# Designing a minibinder for a nuclear transport factor 2 family protein

The target is a nuclear transport factor 2 family protein from Alphaproteobacteria.

Target sequence: MNFDAVKKAIEAMMDGDSAPFIALCSKDIYWESIHKSSVGGKVKNHAEVELMLGGLKWAHDPQVTCLIDTAEVIAFTHLHESDPTTTYLCNAHIQNGKIAKYFYAKVVNAN

Starting binder: SKEEAEEFIENLEEELEEAIDKQLKFADLLPDKKVRKKLVRAFYEWAEKVIKEAKEAVKKKLQ

In silico complex, binder last:
């Protein structure tokens, strides 16, 4: 697993198809929003992630920028054309070639 | 105004620090210390870039 795979999955999700991202996740994935204003909370499996992501519509043409691309962690930012004031700081912990833990924080700034 | 711009930058710095601090609390779950250090460096380098760009944009608006 590398950043290119994660980026493609994020881009597909922004177009309304969360299946590629869910396929990258381990079956017992731990997902947490770590900013108090974020939706999503804590989830513990594929079904909960799919339900949470299925209700979201994000910007077309997301800008996904790599911060680190290693075998153990992939960190990146993304922002959306429809909400350029918000950047998401994301941190995916990799175990056995799957995303085992996913943490994101929302940073709101004026453009 | 200059006062509004300074407050905006201070608030952004606080928001970035909080987001990074929360992310770094989970970095301790990574078993490799070198990977943890790379992640920490990457987050702070990103934050520095965001702040630099914000300061430049504010400076242009105050001209």
């Amino acid at each position: 697993m590398n950043f290119d795979a994660v980026k493609k999955a994020i881009e597909a999700m922004m177009d309304g198809d969360s299946a590629p991202f869910i396929a990258l996740c381990s079956k017992d994935i731990y997902w947490e929003s770590i900013h108090k204003s974020s939706v999503g909370g804590k989830v513990k499996n594929h079904a909960e992630v799919e339900l949470m992501l299925g209700g979201l519509k994000w910007a077309h043409d997301p800008q996904v920028t790599c911060l680190i691309d290693t075998a153990e962690v992939i960190a990146f930012t993304h922002l959306h054309e429809s909400d350029p004031t918000t950047t998401y700081l994301c941190n995916a912990h990799i175990q056995n070639g799957k995303i085992a833990k996913y943490f994101y924080a929302k940073v709101v700034n004026a453009n | 105004s200059k006062e509004e711009a300074e407050e905006f930058i201070e608030n952004l710095e606080e928001e970035l620090e909080e987001a990074i601090d929360k992310q770094l609390k989970f970095a301790d779950l990574l078993p490799d210390k070198k990977v943890r250090k790379k992640l920490v460096r990457a987050f702070y380098e990103w934050a520095e870039k965001v702040i630099k760009e914000a300061k430049e944009a504010v400076k242009k608006k105050l001209q």

All structures and outcomes here are model predictions, not experimental measurements.

## The end of the first helix and the face of the second

Given Leu29Ile in the binder, the model expects weaker binding than for the reference, the best design so far and initially the starting binder. Leu29, late in the first helix, rests against target Lys101. With isoleucine the binder cannot be placed reliably, perhaps because branching near the backbone suits this spot poorly.

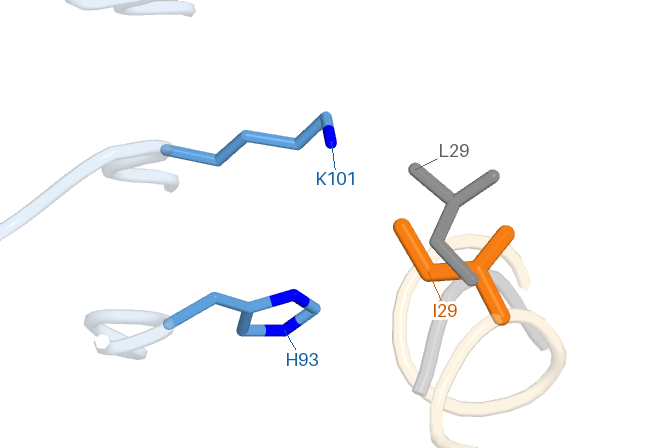
Leu29Ile near target His93 and Lys101, with the old side chain gray, the new one orange and target residues blue. Only one of the repeated predictions is pictured each time, with dashes for its possible hydrogen bonds; a bond that most other predictions lack is treated as absent in the text.

With Ala42Tyr, predicted affinity decreases. Ala42, in the second helix, sits against target Leu67. The candidate's position is uncertain, but a large ring may not fit where a methyl group does.

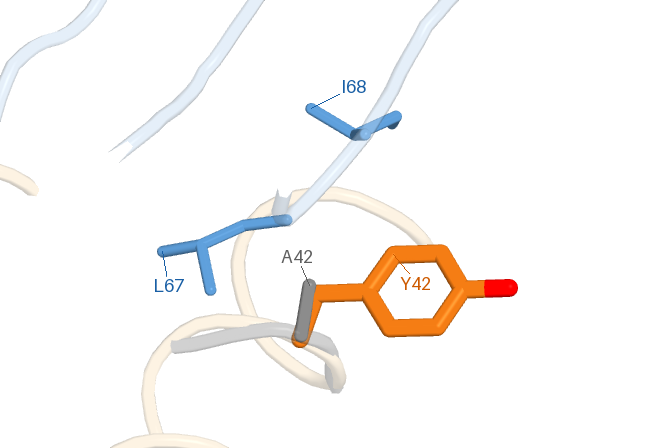
Ala42Tyr near target Leu67 and Ile68.

Glu15Leu/Lys38Leu/Phe43Tyr probably impairs binding, according to the model. In the reference, Glu15 hydrogen-bonds to the target's Val108 backbone, Lys38 meets target Ile68, and Phe43 covers target Leu67, Ala75, Leu89 and Asn91. No dependable complex emerges. Leucine cannot make that hydrogen bond, and tyrosine brings a hydroxyl to a largely nonpolar patch, so either could contribute.

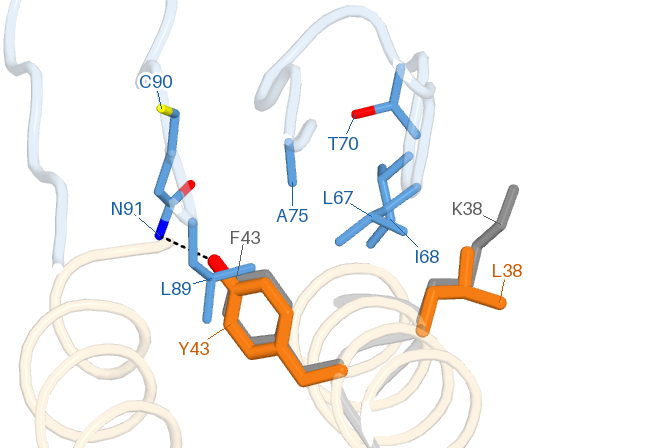
Phe43Tyr and Lys38Leu near target Leu67, Ile68, Ala75, Leu89 and Asn91.

For Trp46Phe, computed binding is weaker than that of the reference. Trp46 spans target Leu67, Thr77, Thr87 and Leu89. The smaller ring plausibly covers too little of this surface, although the candidate has no trustworthy placement to confirm it.

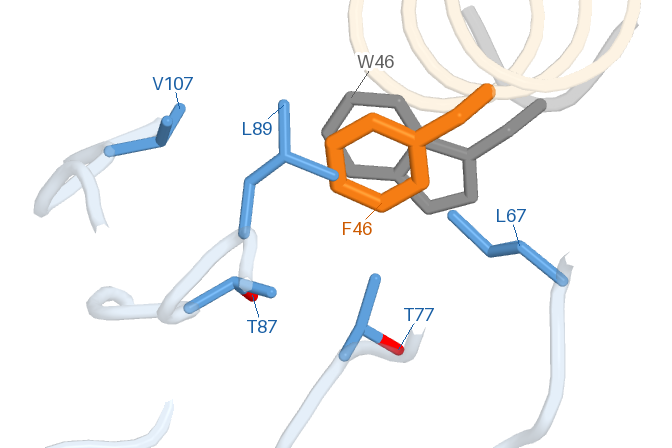
Trp46Phe near target Leu67, Thr77, Thr87 and Leu89.

## Along both helices and the connecting loop

Given Leu12Arg/Leu16Ile/Gln23Arg, the model expects diminished binding. Leu12 and Leu16 lie against target Asn109 and Val107, while Gln23 hydrogen-bonds to the target backbone at Leu89 and Phe103. The candidate's arrangement is unresolved. Arginine may be unable to copy glutamine's close fit, but the mutations cannot be judged separately.

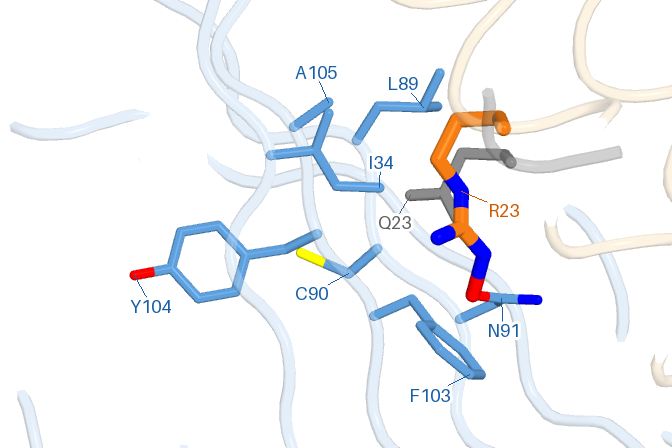
Gln23Arg near target Ile34, Leu89 and Phe103.

With Leu12Val/Glu15Ile/Phe26Ile, affinity is predicted to fall. The original side chains meet target Asn109, Val107 and Val108, and Ile34 and Phe103, respectively. The model finds no convincing fit for their replacements, which all branch near the backbone and tend to be less favorable in helices.

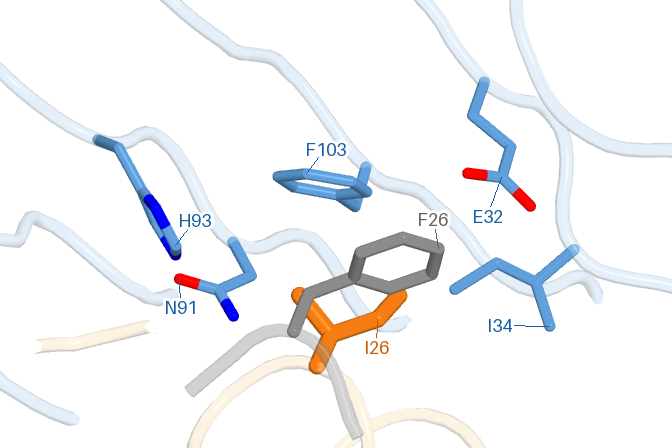
Phe26Ile near target Ile34 and Phe103.

Glu15Val/Leu39Lys/Phe43Val likely impairs modelled binding. It removes the Glu15 hydrogen-bonding group, puts a charge where Leu39 meets target Val73, and shrinks the broad Phe43 side chain. Any of these could explain why the binder finds no settled position.

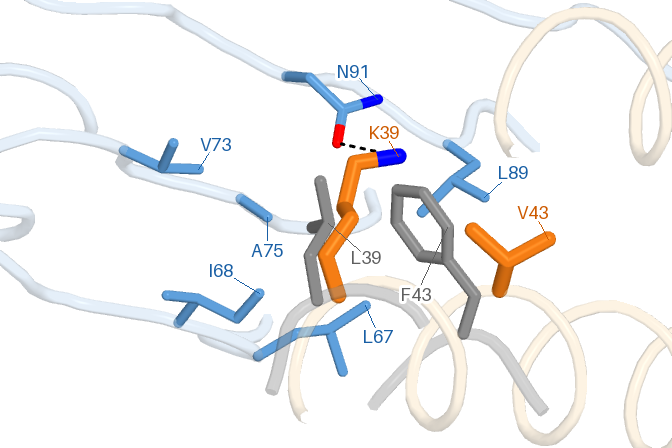
Leu39Lys and Phe43Val near target Leu67, Val73, Ala75 and Leu89.

The Glu15Leu/Ala19Tyr/Leu39Gln candidate has weaker predicted binding than the reference. Ala19 only grazes target Ala105 and Val107, yet may lack room for tyrosine. Glutamine also makes the partner of target Val73 polar. Without a reliable complex, these explanations remain conjecture.

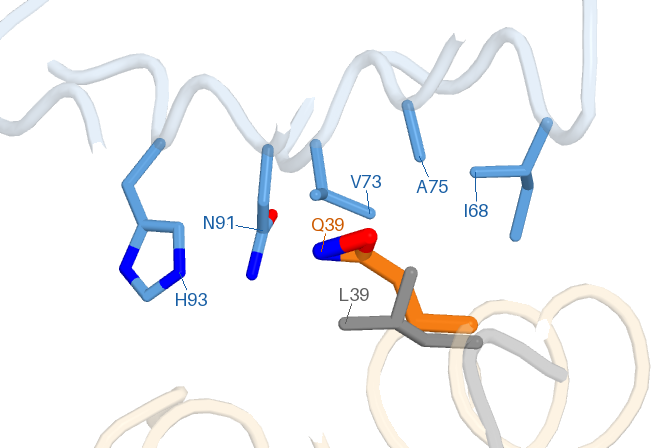
Leu39Gln, laid onto the earlier design's pose, near target Ile68, Val73 and Ala75.

Given Ala27His, expected binding is diminished. Ala27 just brushes target His93, and the candidate's docking is uncertain. A rigid, polar ring may be awkward here, but so faint a contact explains little.

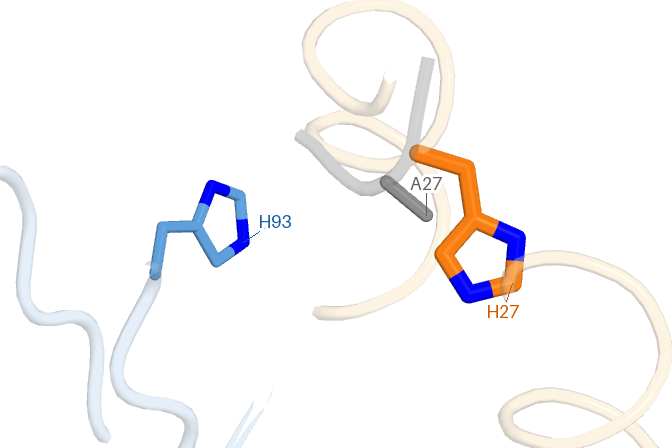
Ala27His near target His93.

With Asp32Asn/Val35Arg/Lys38Tyr, computed affinity drops. Asp32, in the binder's loop, lies near the like charge of target Glu72; Val35 meets target Glu72 and Val73, and Lys38 meets target Ile68. Easing that repulsion looks sensible, but no credible placement results, possibly because of the added bulk nearby.

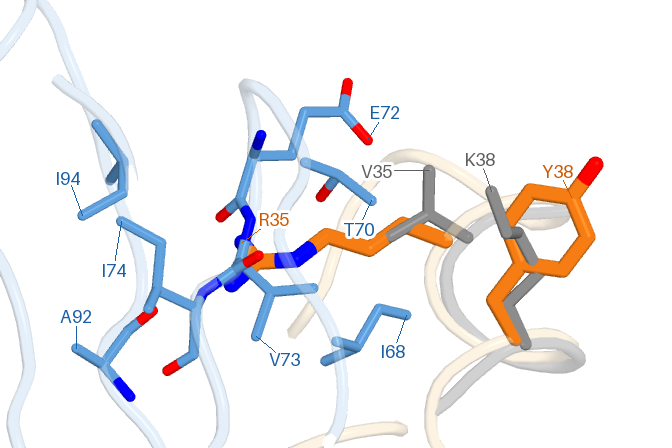
Val35Arg and Lys38Tyr, laid onto the earlier design's pose, near target Ile68, Glu72 and Val73.

## The first helix and the binder's ends

Lys22Leu probably improves binding, by the model's estimate. Both side chains lie against target Ile34, but leucine offers an uncharged, nonpolar partner, which presumably suits it better. Elsewhere, Glu15 trades its contact with target Val107 for a salt bridge to target Lys36, while Gln23 and Phe43 lose packing against target Phe103 and Ala75, respectively. This candidate becomes the reference.

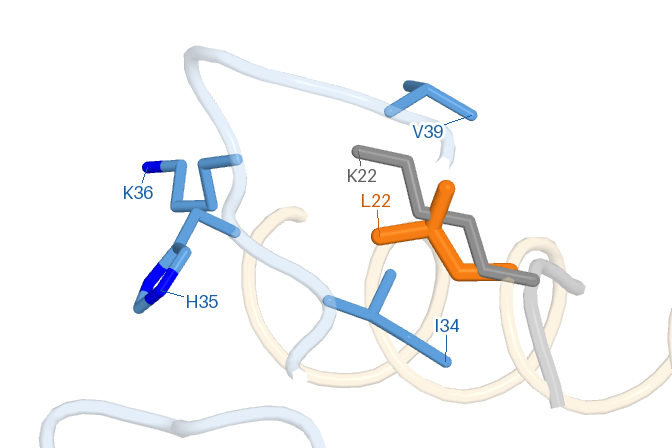
Lys22Leu near target Ile34, His35 and Lys36.

For Phe8His/Glu15Leu/Leu30Phe, predicted binding is far weaker than that of the reference. Position 8 shifts from target Ala110 and Asn111 to Asn109 and Ala110. Leu15 forfeits the salt bridge and only skims target Val108, while Phe30 fails to keep leucine's hold on target Val73 and His93. These losses plausibly drive the decline, though their shares are unknown.

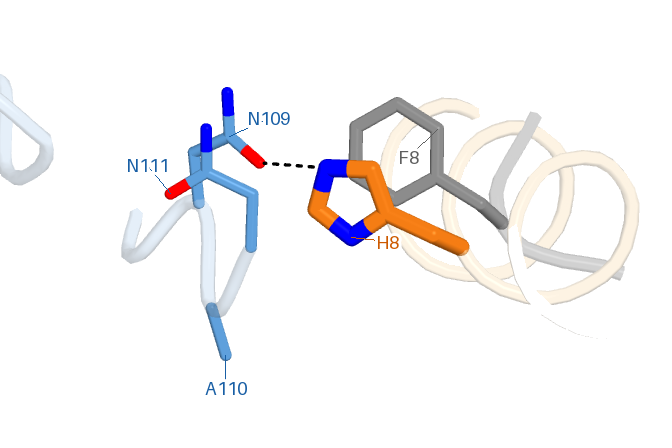
Phe8His near target Asn109, Ala110 and Asn111.

Given Lys61Ala, the model expects improved binding. Neither residue, near the end of the second helix, has a lasting contact with the target. However, Trp46 now reaches target Val107 and Ala110, and Val50 also meets that alanine, while Phe8 leaves it. The effect appears indirect, perhaps through alanine's preference for helices. The mutation joins Lys22Leu in the reference.

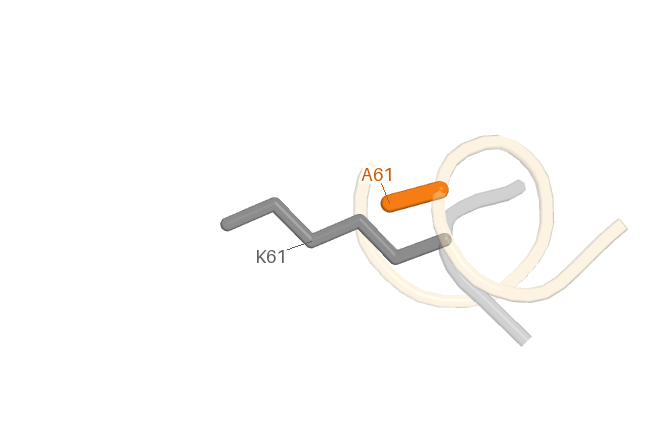
Lys61Ala, with no target residue close enough to be drawn.

## Facing the target's strands

With Phe26Ala/Ala27Ile/Lys38Glu, predicted affinity increases. Ala26 keeps the contact with target Phe103 but gives up Ile34. Ile27 lightly touches target Asn91, where alanine had no steady partner, and Glu38 largely withdraws from target Ile68. Elsewhere, Glu15 regains its hydrogen bond to the target's Val108 backbone and Phe43 gains packing on target Leu67, while Gln23, Leu29 and Val35 lose some packing. The helices may be seated better, but no single mutation can take the credit. All three enter the reference.

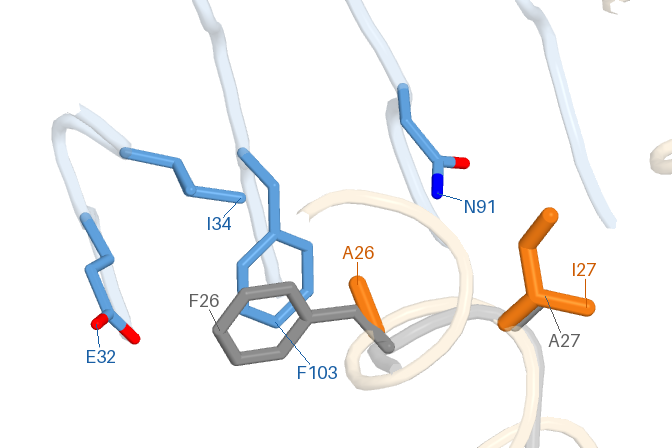
Phe26Ala and Ala27Ile near target Ile34, Asn91 and Phe103.

Leu29Asp is predicted to impair binding severely. Leu29 now lies against target Phe103, and aspartate exchanges this for a salt bridge with target Lys101. Leu22 also loses target His35. An exposed ion pair apparently compensates poorly for nonpolar packing.

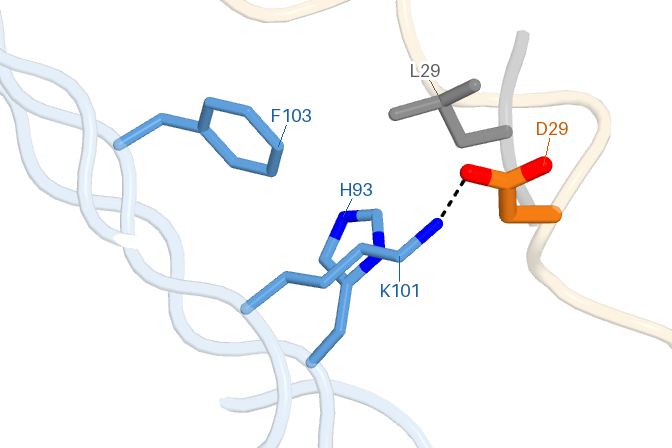
Leu29Asp near target Lys101 and Phe103.

For Leu29Phe, computed binding is far weaker than that of the reference. The ring rests on target Lys101 instead of Phe103. Glu15 gains a salt bridge with target Lys36, but Leu22 loses target His35 and Trp46 loses target Ala110. Alongside the isoleucine and aspartate results, this suggests that leucine's shape matters, beyond its hydrophobicity.

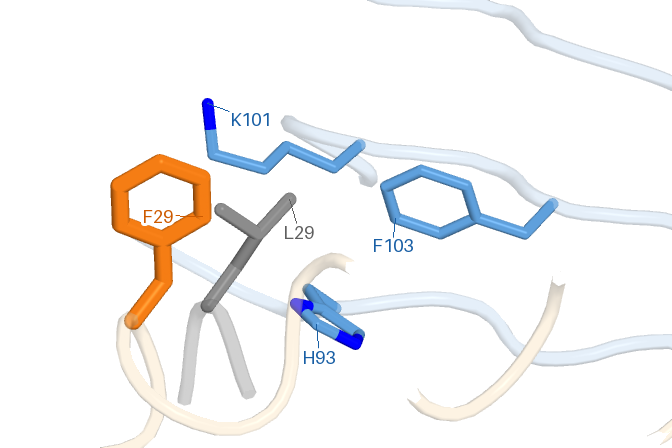
Leu29Phe near target Lys101 and Phe103.

Given Phe43Leu, the model expects greatly diminished binding. Phenylalanine covers target Leu67, Ala75, Leu89 and Asn91, whereas leucine retains only Leu89. Trp46 also loses target Ala110. The smaller side chain seems to leave this patch underfilled.

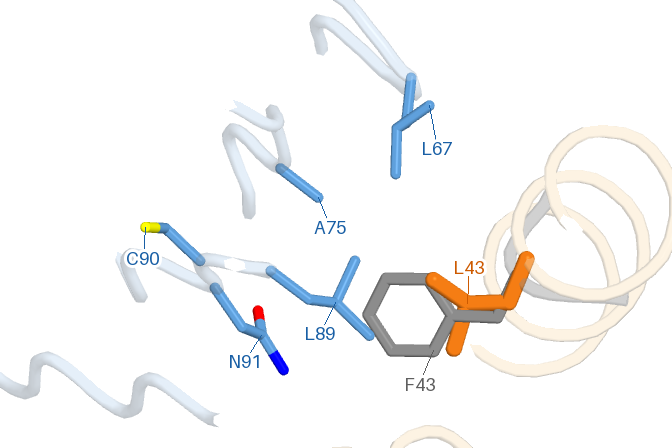
Phe43Leu near target Leu67, Ala75, Leu89 and Asn91.

## What the target wants

The best design carries Lys22Leu/Phe26Ala/Ala27Ile/Lys38Glu/Lys61Ala. Its predicted binding is far better than that of the starting binder, and its interface is modelled with confidence.

Final binder: SKEEAEEFIENLEEELEEAIDLQLKAIDLLPDKKVRKELVRAFYEWAEKVIKEAKEAVKKALQ

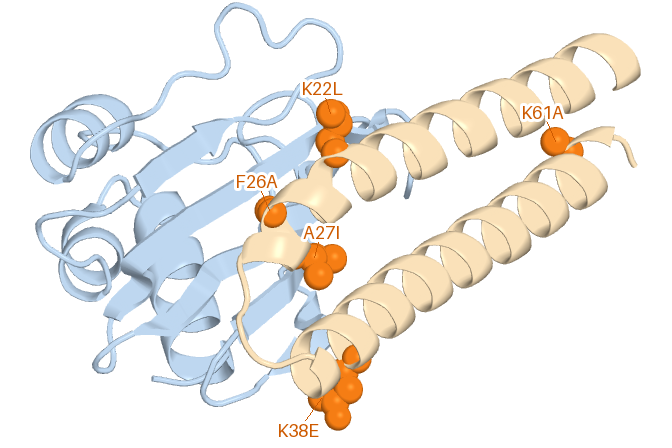
The final complex, with the target pale blue, the binder pale orange and side chains that differ from the start as orange spheres.

The predictions favor large aromatic side chains on the binder's second helix: Phe43 over target Leu67, Ala75, Leu89 and Asn91, and Trp46 reaching from target Leu67 and Thr77 to Val107 and Ala110. Beside them, position 42 appears to need a small residue.

Leucine is favored at binder position 22, against target Ile34 and His35, and at 29, against target Phe103. Leu30 and Leu39 cover target Val73, although their replacements are tested only in combinations. The same caution applies to the polar anchors: Glu15 hydrogen-bonds to the target's Val108 backbone, and Gln23 to target Asn91 and the Leu89 backbone. Binder Glu18 adds a salt bridge with target Lys36.

The predictions also favor Ala61, away from the interface, and Ala26, Ile27 and Glu38 as a set. They argue against shrinking the aromatics at 43 and 46, putting tyrosine at 42 or histidine at 27, and giving up the packing of Leu29 for a salt bridge or a bigger ring.